Interviewer: What surface does this antibody Fv cover on its target, the UVR domain-containing protein from Candidatus Nealsonbacteria? Here are the starting sequences.

Target: MENEREEIKLEIDRLWSEVSKIREKERKCRNSPQKRTAIQLMRKLTRQGKGEKRWVKRKIAEIRLKLAELNYREGDYVSAHLQINKALLLCQEIDDQDSVDKLRWLEREINEALVVE

Antibody: VH: QVQLLESGGKLVKPGGSLRLSCAASGFTFSKYYMIWIRQAPGKGLEWISYINQNGGSFIYADSLMGRFTISRDNAKNSLYLQMNSLRTEDTAVYYCARLSVRKSPGGLLALVFEHWGQGTLVTVSS VL: DIVMTQSPLSLPVTPGEPASISCRSSQSFLAAYGNSFLEWYLQKPGQSPQLLIYLVPRPASGVPDRFSGSGSGTDFTLKISRVEAEDAGVYYCMQGFDPPYTFGGGTKVEIK

Backbone model:
């Protein structure tokens, strides 16, 4: 149990480093290596059965926020919206108000681009 | 009045190609994602693809295996679906739809298909 | 892909009586505040589909009060409290959570 948590943390830290580089390469990559790595990390975290853990939920939400920002900058507003919905649910569940505020700001930008009714 | 009108559906032979069009009016076409959905005779609805406002981003259902191409021409208020290597299982009524976004309490956004065309029939048969 | 399973396949109903349609998904879409990323559409004979319910249980604009959506997790229900002749058609559930967006197989409501 403790070893399993430690292995998950090490993998998260490794992949988080890769995801954090997304801002530097994001302008014209639709399915960049960083986006694929972020999606793979989220799938691993979800599948490896610790999604109820608060710290896992926080890491997943952070990854989803990065994906939303990248998709928004690439003009893929639907994909950005999908990531925002999923991230917002997680951030509210773990009471991460700073992330909620950032997600709501990005939600407003997307709403203007998508003509929300 | 939002209006969507599909055209171009006809009988084609297997292996053939066909281009569908959807003419849009009553709204600012370039501000909206557009969608293709199909319905085989006597069957349910199947989502095919969407395309973003400027045509630079799109996603397809995996079942199409690269045979279909979605595109748009905002100067003509038109959405297109190019269908290649057609198979008998592609026989369906093809609908275009406009993506709408709805908001709920708590800030959740939903993607809904509130505006549909009347559909155009594609028949793929020998 | 997320599989959506509807029942019954066919539902004959006497006007004025209630109707209930079930939809089950292979994956949960439970959102905060009791909403789920699930939608209901009605396709009347000879017409294109129309939206009834989104982010279950929220009704779409102009949808009569007799239509209500409910459910959570993987099990969802559309209810019509008193069926009218104009309610005839095929009802589809759809998950709006993750592309490819997938529809249920449909439930044909027939007025007797």
């Amino acid at each position: 149990m403790e070893n399993e948590r430690e292995e998950i943390k090490l993998e998260i830290d490794r992949l988080w480093s890769e995801v954090s580089k997304i801002r530097e390469k994001e302008r014209k990559c639709r399915n960049s290596p960083q986006k694929r790595t972020a999606i793979q990390l989220m799938r691993k975290l979800t599948r490896q059965g610790k999604g109820e853990k608060r710290w896992v939920k926080r890491k997943i939400a952070e990854i989803r926020l990065k994906l939303a920002e990248l998709n928004y900058r690439e003009g893929d507003y639907v994909s950005a919206h999908l990531q925002i919905n999923k991230a917002l649910l997680l951030c509210q569940e773990i009471d991460d108000q700073d992330s909620v505020d950032k997600l709501r700001w990005l939600e407003r930008e997307i709403n203007e681009a998508l003509v929300v009714e | 009045q939002v209006q969507l009108l599909e055209s171009g559906g006809k009988l084609v032979k297997p292996g053939g190609s066909l281009r569908l069009s959807c003419a849009a009016s009553g709204f600012t076409f370039s501000k909206y994602y557009m969608i293709w959905i199909r319905q085989a005779p006597g069957k349910g609805l199947e989502w095919i693809s969407y395309i973003n406002q400027n045509g630079g981003s799109f996603i397809y259902a995996d079942s199409l295996m690269g045979r279909f191409t979605i595109s748009r021409d905002n100067a003509k208020n038109s959405l297109y679906l190019q269908m290649n290597s057609l198979r008998t299982e592609d026989t369906a009524v093809y609908y275009c739809a406009r993506l709408s976004v709805r908001k709920s309490p708590g800030g959740l956004l939903a993607l809904v298909f509130e505006h549909w065309g009347q559909g155009t029939l594609v028949t793929v048969s020998s | 892909d997320i599989v959506m399973t509807q029942s019954p396949l066919s539902l004959p109903v006497t006007p004025g009586e209630p109707a209930s349609i079930s939809c089950r998904s292979s994956q949960s879409f439970l959102a905060a505040y009791g909403n789920s990323f699930l939608e209901w559409y009605l396709q009347k004979p000879g017409q294109s589909p129309q939206l009834l319910i989104y982010l279950v249980p929220r009704p779409a604009s102009g949808v009569p009060d007799r239509f209500s959506g409910s459910g959570s997790g993987t099990d969802f229900t559309l209810k019509i409290s008193r069926v009218e002749a104009e309610d005839a058609g095929v009802y589809y559930c759809m998950q709006g959570f993750d592309p490819p967006y997938t529809f249920g197989g449909g439930t044909k409501v027939e007025i007797k």

Designer: It covers a helical face carrying V78, H81, L82, N85 and K86, the loop around G75 and D76, and the tail from L114 to E117. Antibody residues are marked VH or VL, the rest are the target's, and numbering is sequential along each chain. All structures and binding outcomes here come from computation, not experiment.

Interviewer: What does VH L108V do in CDR-H3?

Designer: It scores about level with the parent sequence, our best design so far, and is set aside. Leucine grazes N85 and E107, while the shorter valine grazes only E107. VH Y33 also loses its hydrogen bond to G75 and its packing against Y77, at no evident cost.

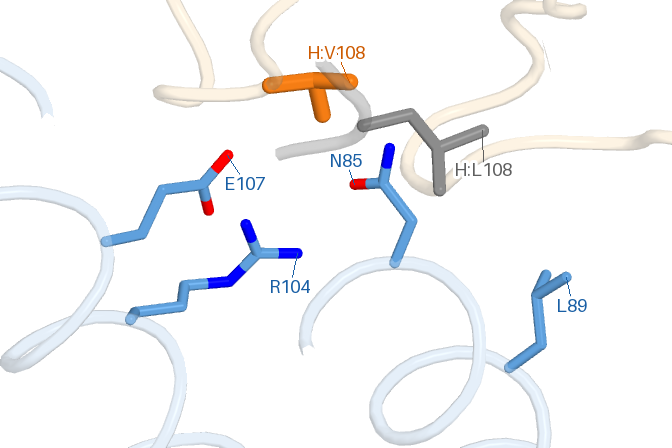
VH L108V near N85, L89, R104 and E107, with the old side chain gray, the new one orange and target residues blue. Throughout, dashed lines are the polar contacts of just the one model drawn; some don't hold up in repeat predictions, and the text doesn't count them.

Interviewer: And VH S57G/L99Y with VL L30I/D98H?

Designer: That design is predicted to bind more weakly and is dropped. In the parent sequence, VH S57 hydrogen-bonds to D76, VH L99 rests against V78, VL L30 brushes L89 and VL D98 forms a salt bridge with K86. The new complex cannot be placed reliably. Losing the bridge or crowding V78 might hurt, but no single change can be blamed.

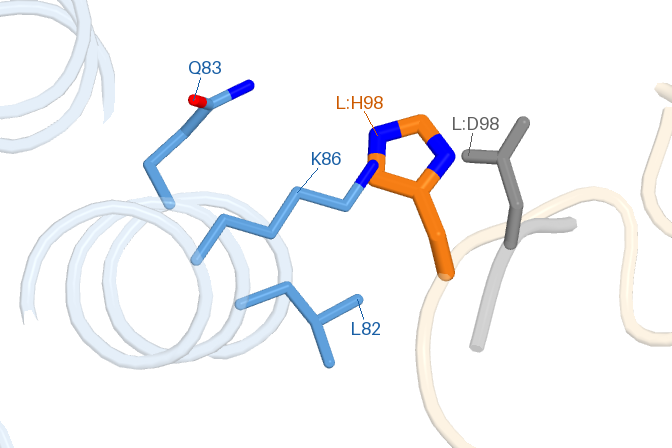
VL D98H beside L82, Q83 and K86.

Interviewer: What about VH G106F in CDR-H3?

Designer: Predicted binding is much the same, so glycine stays. It just reaches R104, whereas phenylalanine finds no lasting partner. The antibody shifts, bringing VH K103 against N111 while VH Y33 and VH Y50 lose contacts.

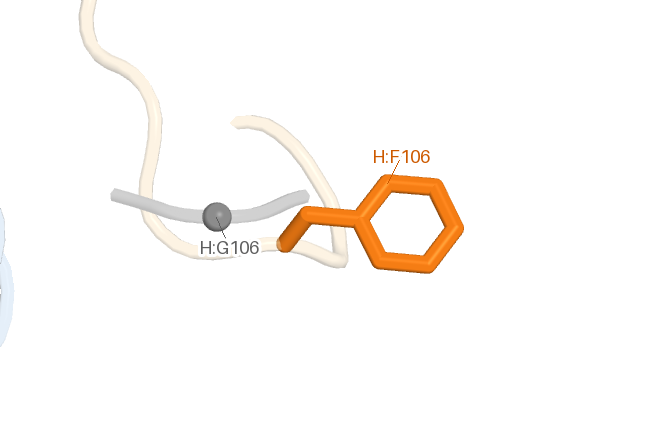
VH G106F, with the old antibody overlaid on the new pose.

Interviewer: How does VH F58Q in CDR-H2 fare?

Designer: It scores alongside the parent sequence and is not kept. A glancing contact with R30 becomes a hydrogen bond, which may be worth little if water can satisfy both partners equally well.

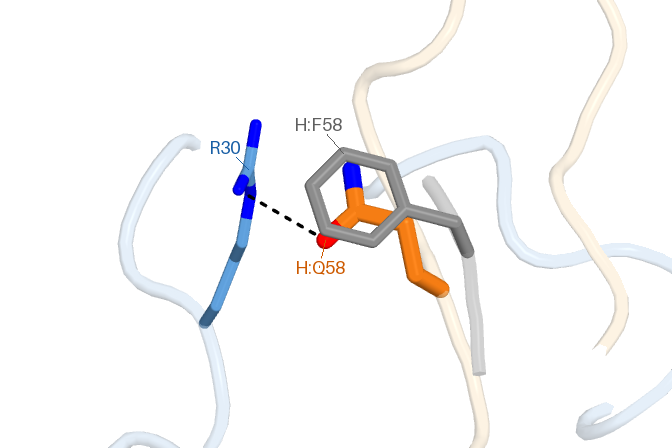
VH F58Q beside R30.

Interviewer: What happens with VH L109P in CDR-H3?

Designer: The prediction hardly moves, and leucine remains. Proline still lies against H81 and N111 and keeps the backbone hydrogen bond to H81, suggesting that another nonpolar residue can serve here. The bond to N85 goes, as do the contacts of VH Y33 with G75 and VH L111 with L82.

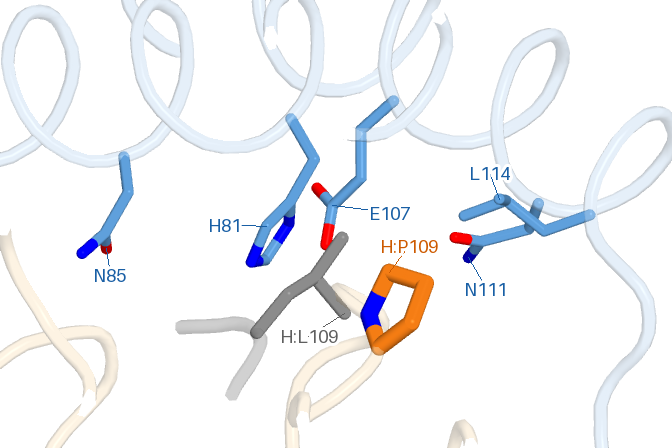
VH L109P among H81, N85, E107, N111 and L114.

Interviewer: And VH Y32F in CDR-H1?

Designer: It roughly ties with the parent sequence, which stands. Either ring sits against V115, so the hydroxyl seems dispensable, although VH V101 loses its backbone hydrogen bond with E117.

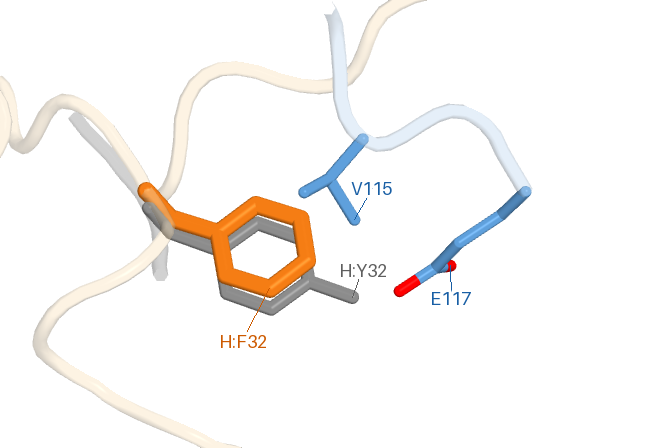
VH Y32F near V115 and E117, with the old antibody overlaid on the new pose.

Interviewer: What does VH S57A do in CDR-H2?

Designer: It is predicted to bind more tightly and becomes the parent sequence. Serine both touches and hydrogen-bonds to D76, while alanine keeps only the packing. The contacts alone do not explain the gain. Perhaps the bond does not repay the cost of stripping water from the hydroxyl.

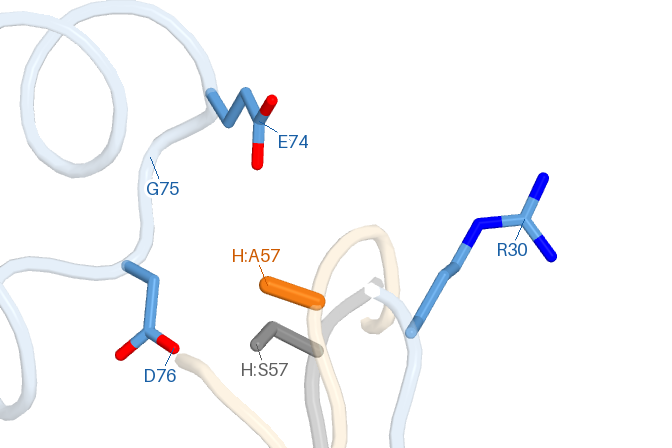
VH S57A near R30, E74, G75 and D76.

Interviewer: And next door, VH G56S?

Designer: It scores about the same and is not adopted on its own. Glycine has no stable contact, and serine adds a hydrogen bond to the backbone of E74, while VL Y101 loses touch with L82.

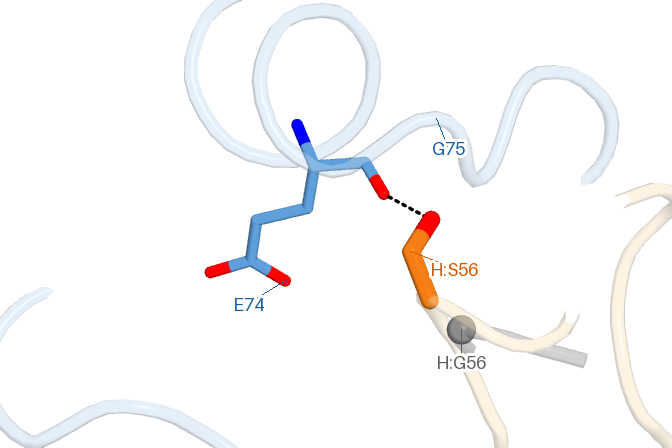
VH G56S beside E74 and G75.

Interviewer: What about VH N52T in the same loop?

Designer: This design scores below the parent sequence, so asparagine stays. Its hydrogen bond to the backbone of G75 gives way to threonine packing against D76. The shorter, branched side chain probably cannot reach the backbone as the amide does.

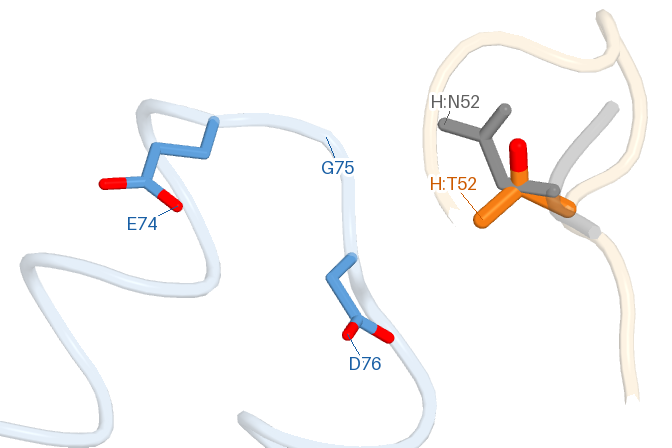
VH N52T near E74, G75 and D76.

Interviewer: How does VH G56S fare with VL A31V/F97H/Y101W?

Designer: The combination is predicted to bind more tightly, and all four changes carry forward. In CDR-L3, VL H97 keeps phenylalanine's packing against K86 and adds a backbone hydrogen bond to it. VL W101 leans on V78, whereas tyrosine leans on L82. VL V31, like alanine, only skims L89, VH S56 comes lightly against K28 and E74, and VL F37 loses contact with N85. A broad indole against valine is plausibly helpful, but the credit belongs to the set.

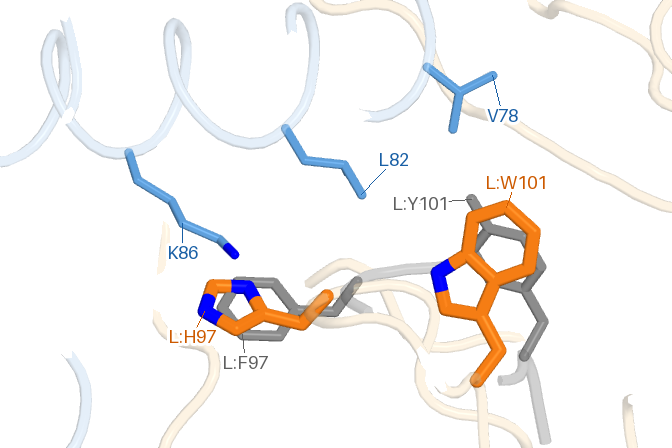
VL F97H/Y101W with V78, L82 and K86.

Interviewer: What does VH L109K do?

Designer: It scores far below the new parent sequence and is discarded. Leucine nestles against H81, N111, L114 and V115. Lysine keeps H81 and N111, trades L114 and V115 for V116, and adds a backbone hydrogen bond to N85. Contacts also appear elsewhere, with E117, L89 and Q92. The likely cost of partly burying a charge beside the nonpolar tail seems to outweigh them all.

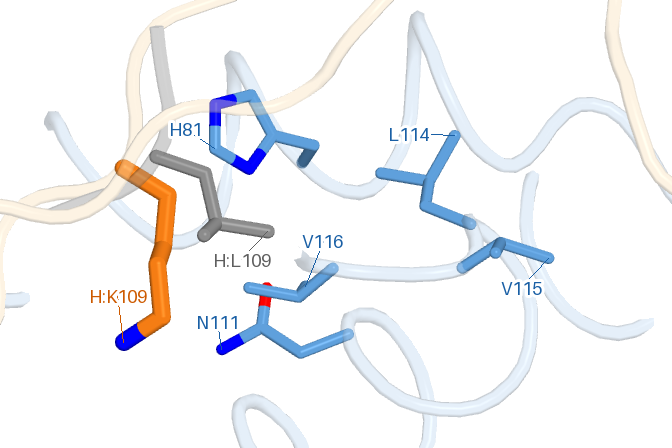
VH L109K among H81, N111, L114, V115 and V116.

Interviewer: And VL D98E in CDR-L3?

Designer: Predicted binding is essentially unchanged, so aspartate remains. Both acids form salt bridges with R43 and K86, suggesting that either length suits these flexible partners. New contacts between VL Y33 and Q92 bring no clear benefit.

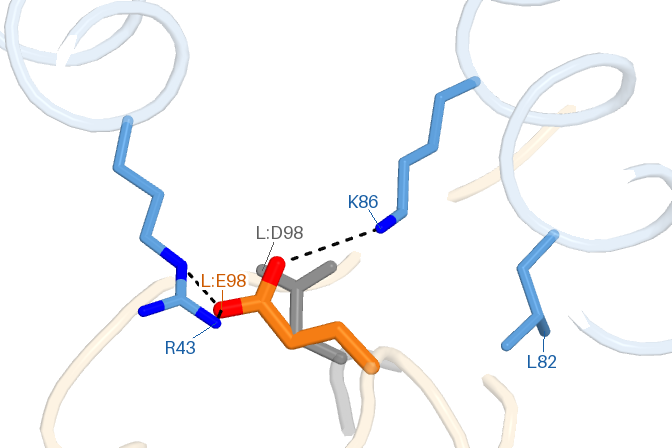
VL D98E near R43, L82 and K86.

Interviewer: What about VH L111F in CDR-H3?

Designer: It scores above the parent sequence and replaces it. Leucine here touches V78 and H81, and phenylalanine extends to L82 as well, so the larger ring probably covers this hydrophobic patch more fully. VH Q53 also settles against Y77, and VH K103 against V116.

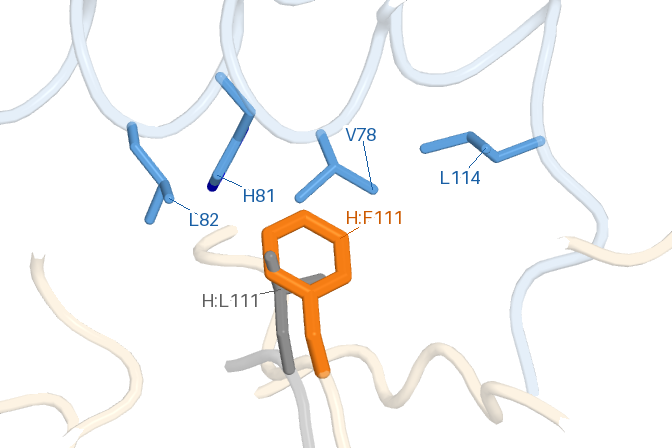
VH L111F with V78, H81, L82 and L114.

Interviewer: How does VH L109R fare?

Designer: It is predicted to bind far more weakly, and leucine is retained. Arginine still touches H81, but the backbone hydrogen bond moves from H81 to N85, and packing against N111 and V116 gives way to a hydrogen bond with N111. VH G106 gains a bond to R104, while VL V31 leaves N85 and VL F37 leaves L82. With proline tolerated and lysine not, this site appears to reject long, positively charged side chains.

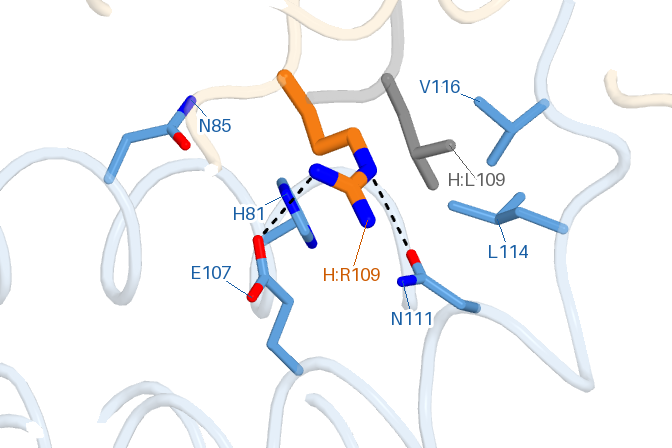
VH L109R among H81, N85, E107, N111, L114 and V116.

Interviewer: And VH Y33M/S56R/F111K with VL H97R?

Designer: That design scores far below the parent sequence, and none of it is kept. In the parent sequence, VH Y33 hydrogen-bonds to the backbone of G75, Y77 and V78, and VH S56 to that of E74. VH F111 covers the hydrophobic patch, and VL H97 holds K86. No trustworthy arrangement emerges after the changes. Removing the tyrosine hydroxyl, putting charge on the patch or placing arginine beside K86 could each contribute.

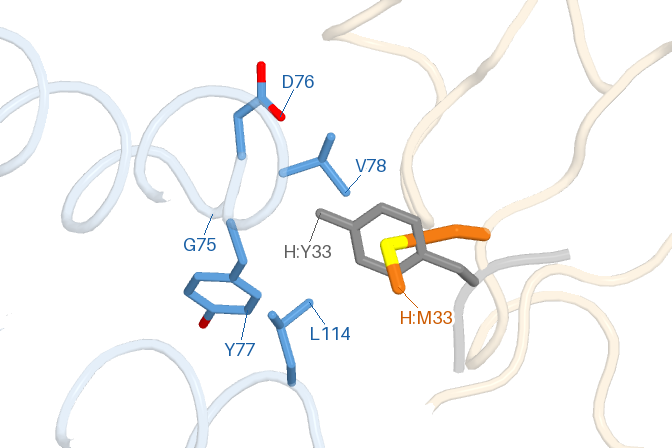
VH Y33M near G75, D76, Y77, V78 and L114.

Interviewer: Which design comes out best overall?

Designer: The one carrying VH G56S/S57A/L111F and VL A31V/F97H/Y101W. It is predicted to bind far more tightly than the start, with moderate confidence in the modelled interface.

Its sequence is: VH: QVQLLESGGKLVKPGGSLRLSCAASGFTFSKYYMIWIRQAPGKGLEWISYINQNGSAFIYADSLMGRFTISRDNAKNSLYLQMNSLRTEDTAVYYCARLSVRKSPGGLLAFVFEHWGQGTLVTVSS VL: DIVMTQSPLSLPVTPGEPASISCRSSQSFLVAYGNSFLEWYLQKPGQSPQLLIYLVPRPASGVPDRFSGSGSGTDFTLKISRVEAEDAGVYYCMQGHDPPWTFGGGTKVEIK

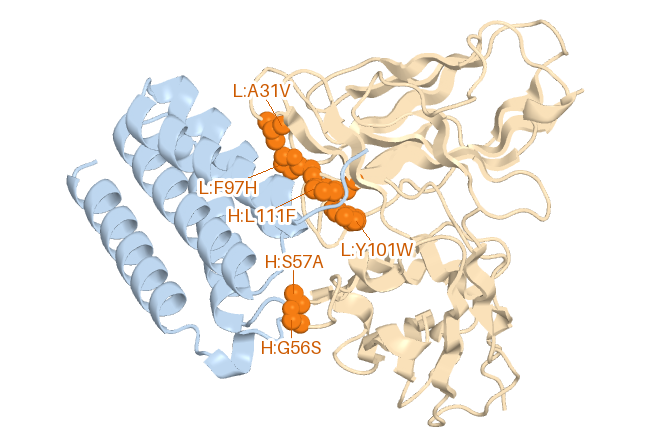
The whole final complex, with the target pale blue, the antibody pale orange and side chains that differ from the start as orange spheres.

Interviewer: So what does this target want from a binder?

Designer: The predictions favor a nonpolar centre, with phenylalanine at VH 111 across V78, H81 and L82, and an uncharged residue such as leucine at VH 109 against H81 and N111. VL W101 and VL H97 sit alongside, though their support comes only from a combined change.

At the target's loop, they favor alanine at VH 57 against D76 and asparagine at VH 52 for the G75 backbone. VH Y33 also bonds to that backbone, but is never changed alone. Either acid at VL 98 pairs with R43 and K86, and either tyrosine or phenylalanine at VH 32 covers V115.

They argue against lysine or arginine at VH 109 and threonine at VH 52. They also give little reason to chase extra hydrogen bonds at VH 56 or VH 58, which alone leave predicted binding about where it is.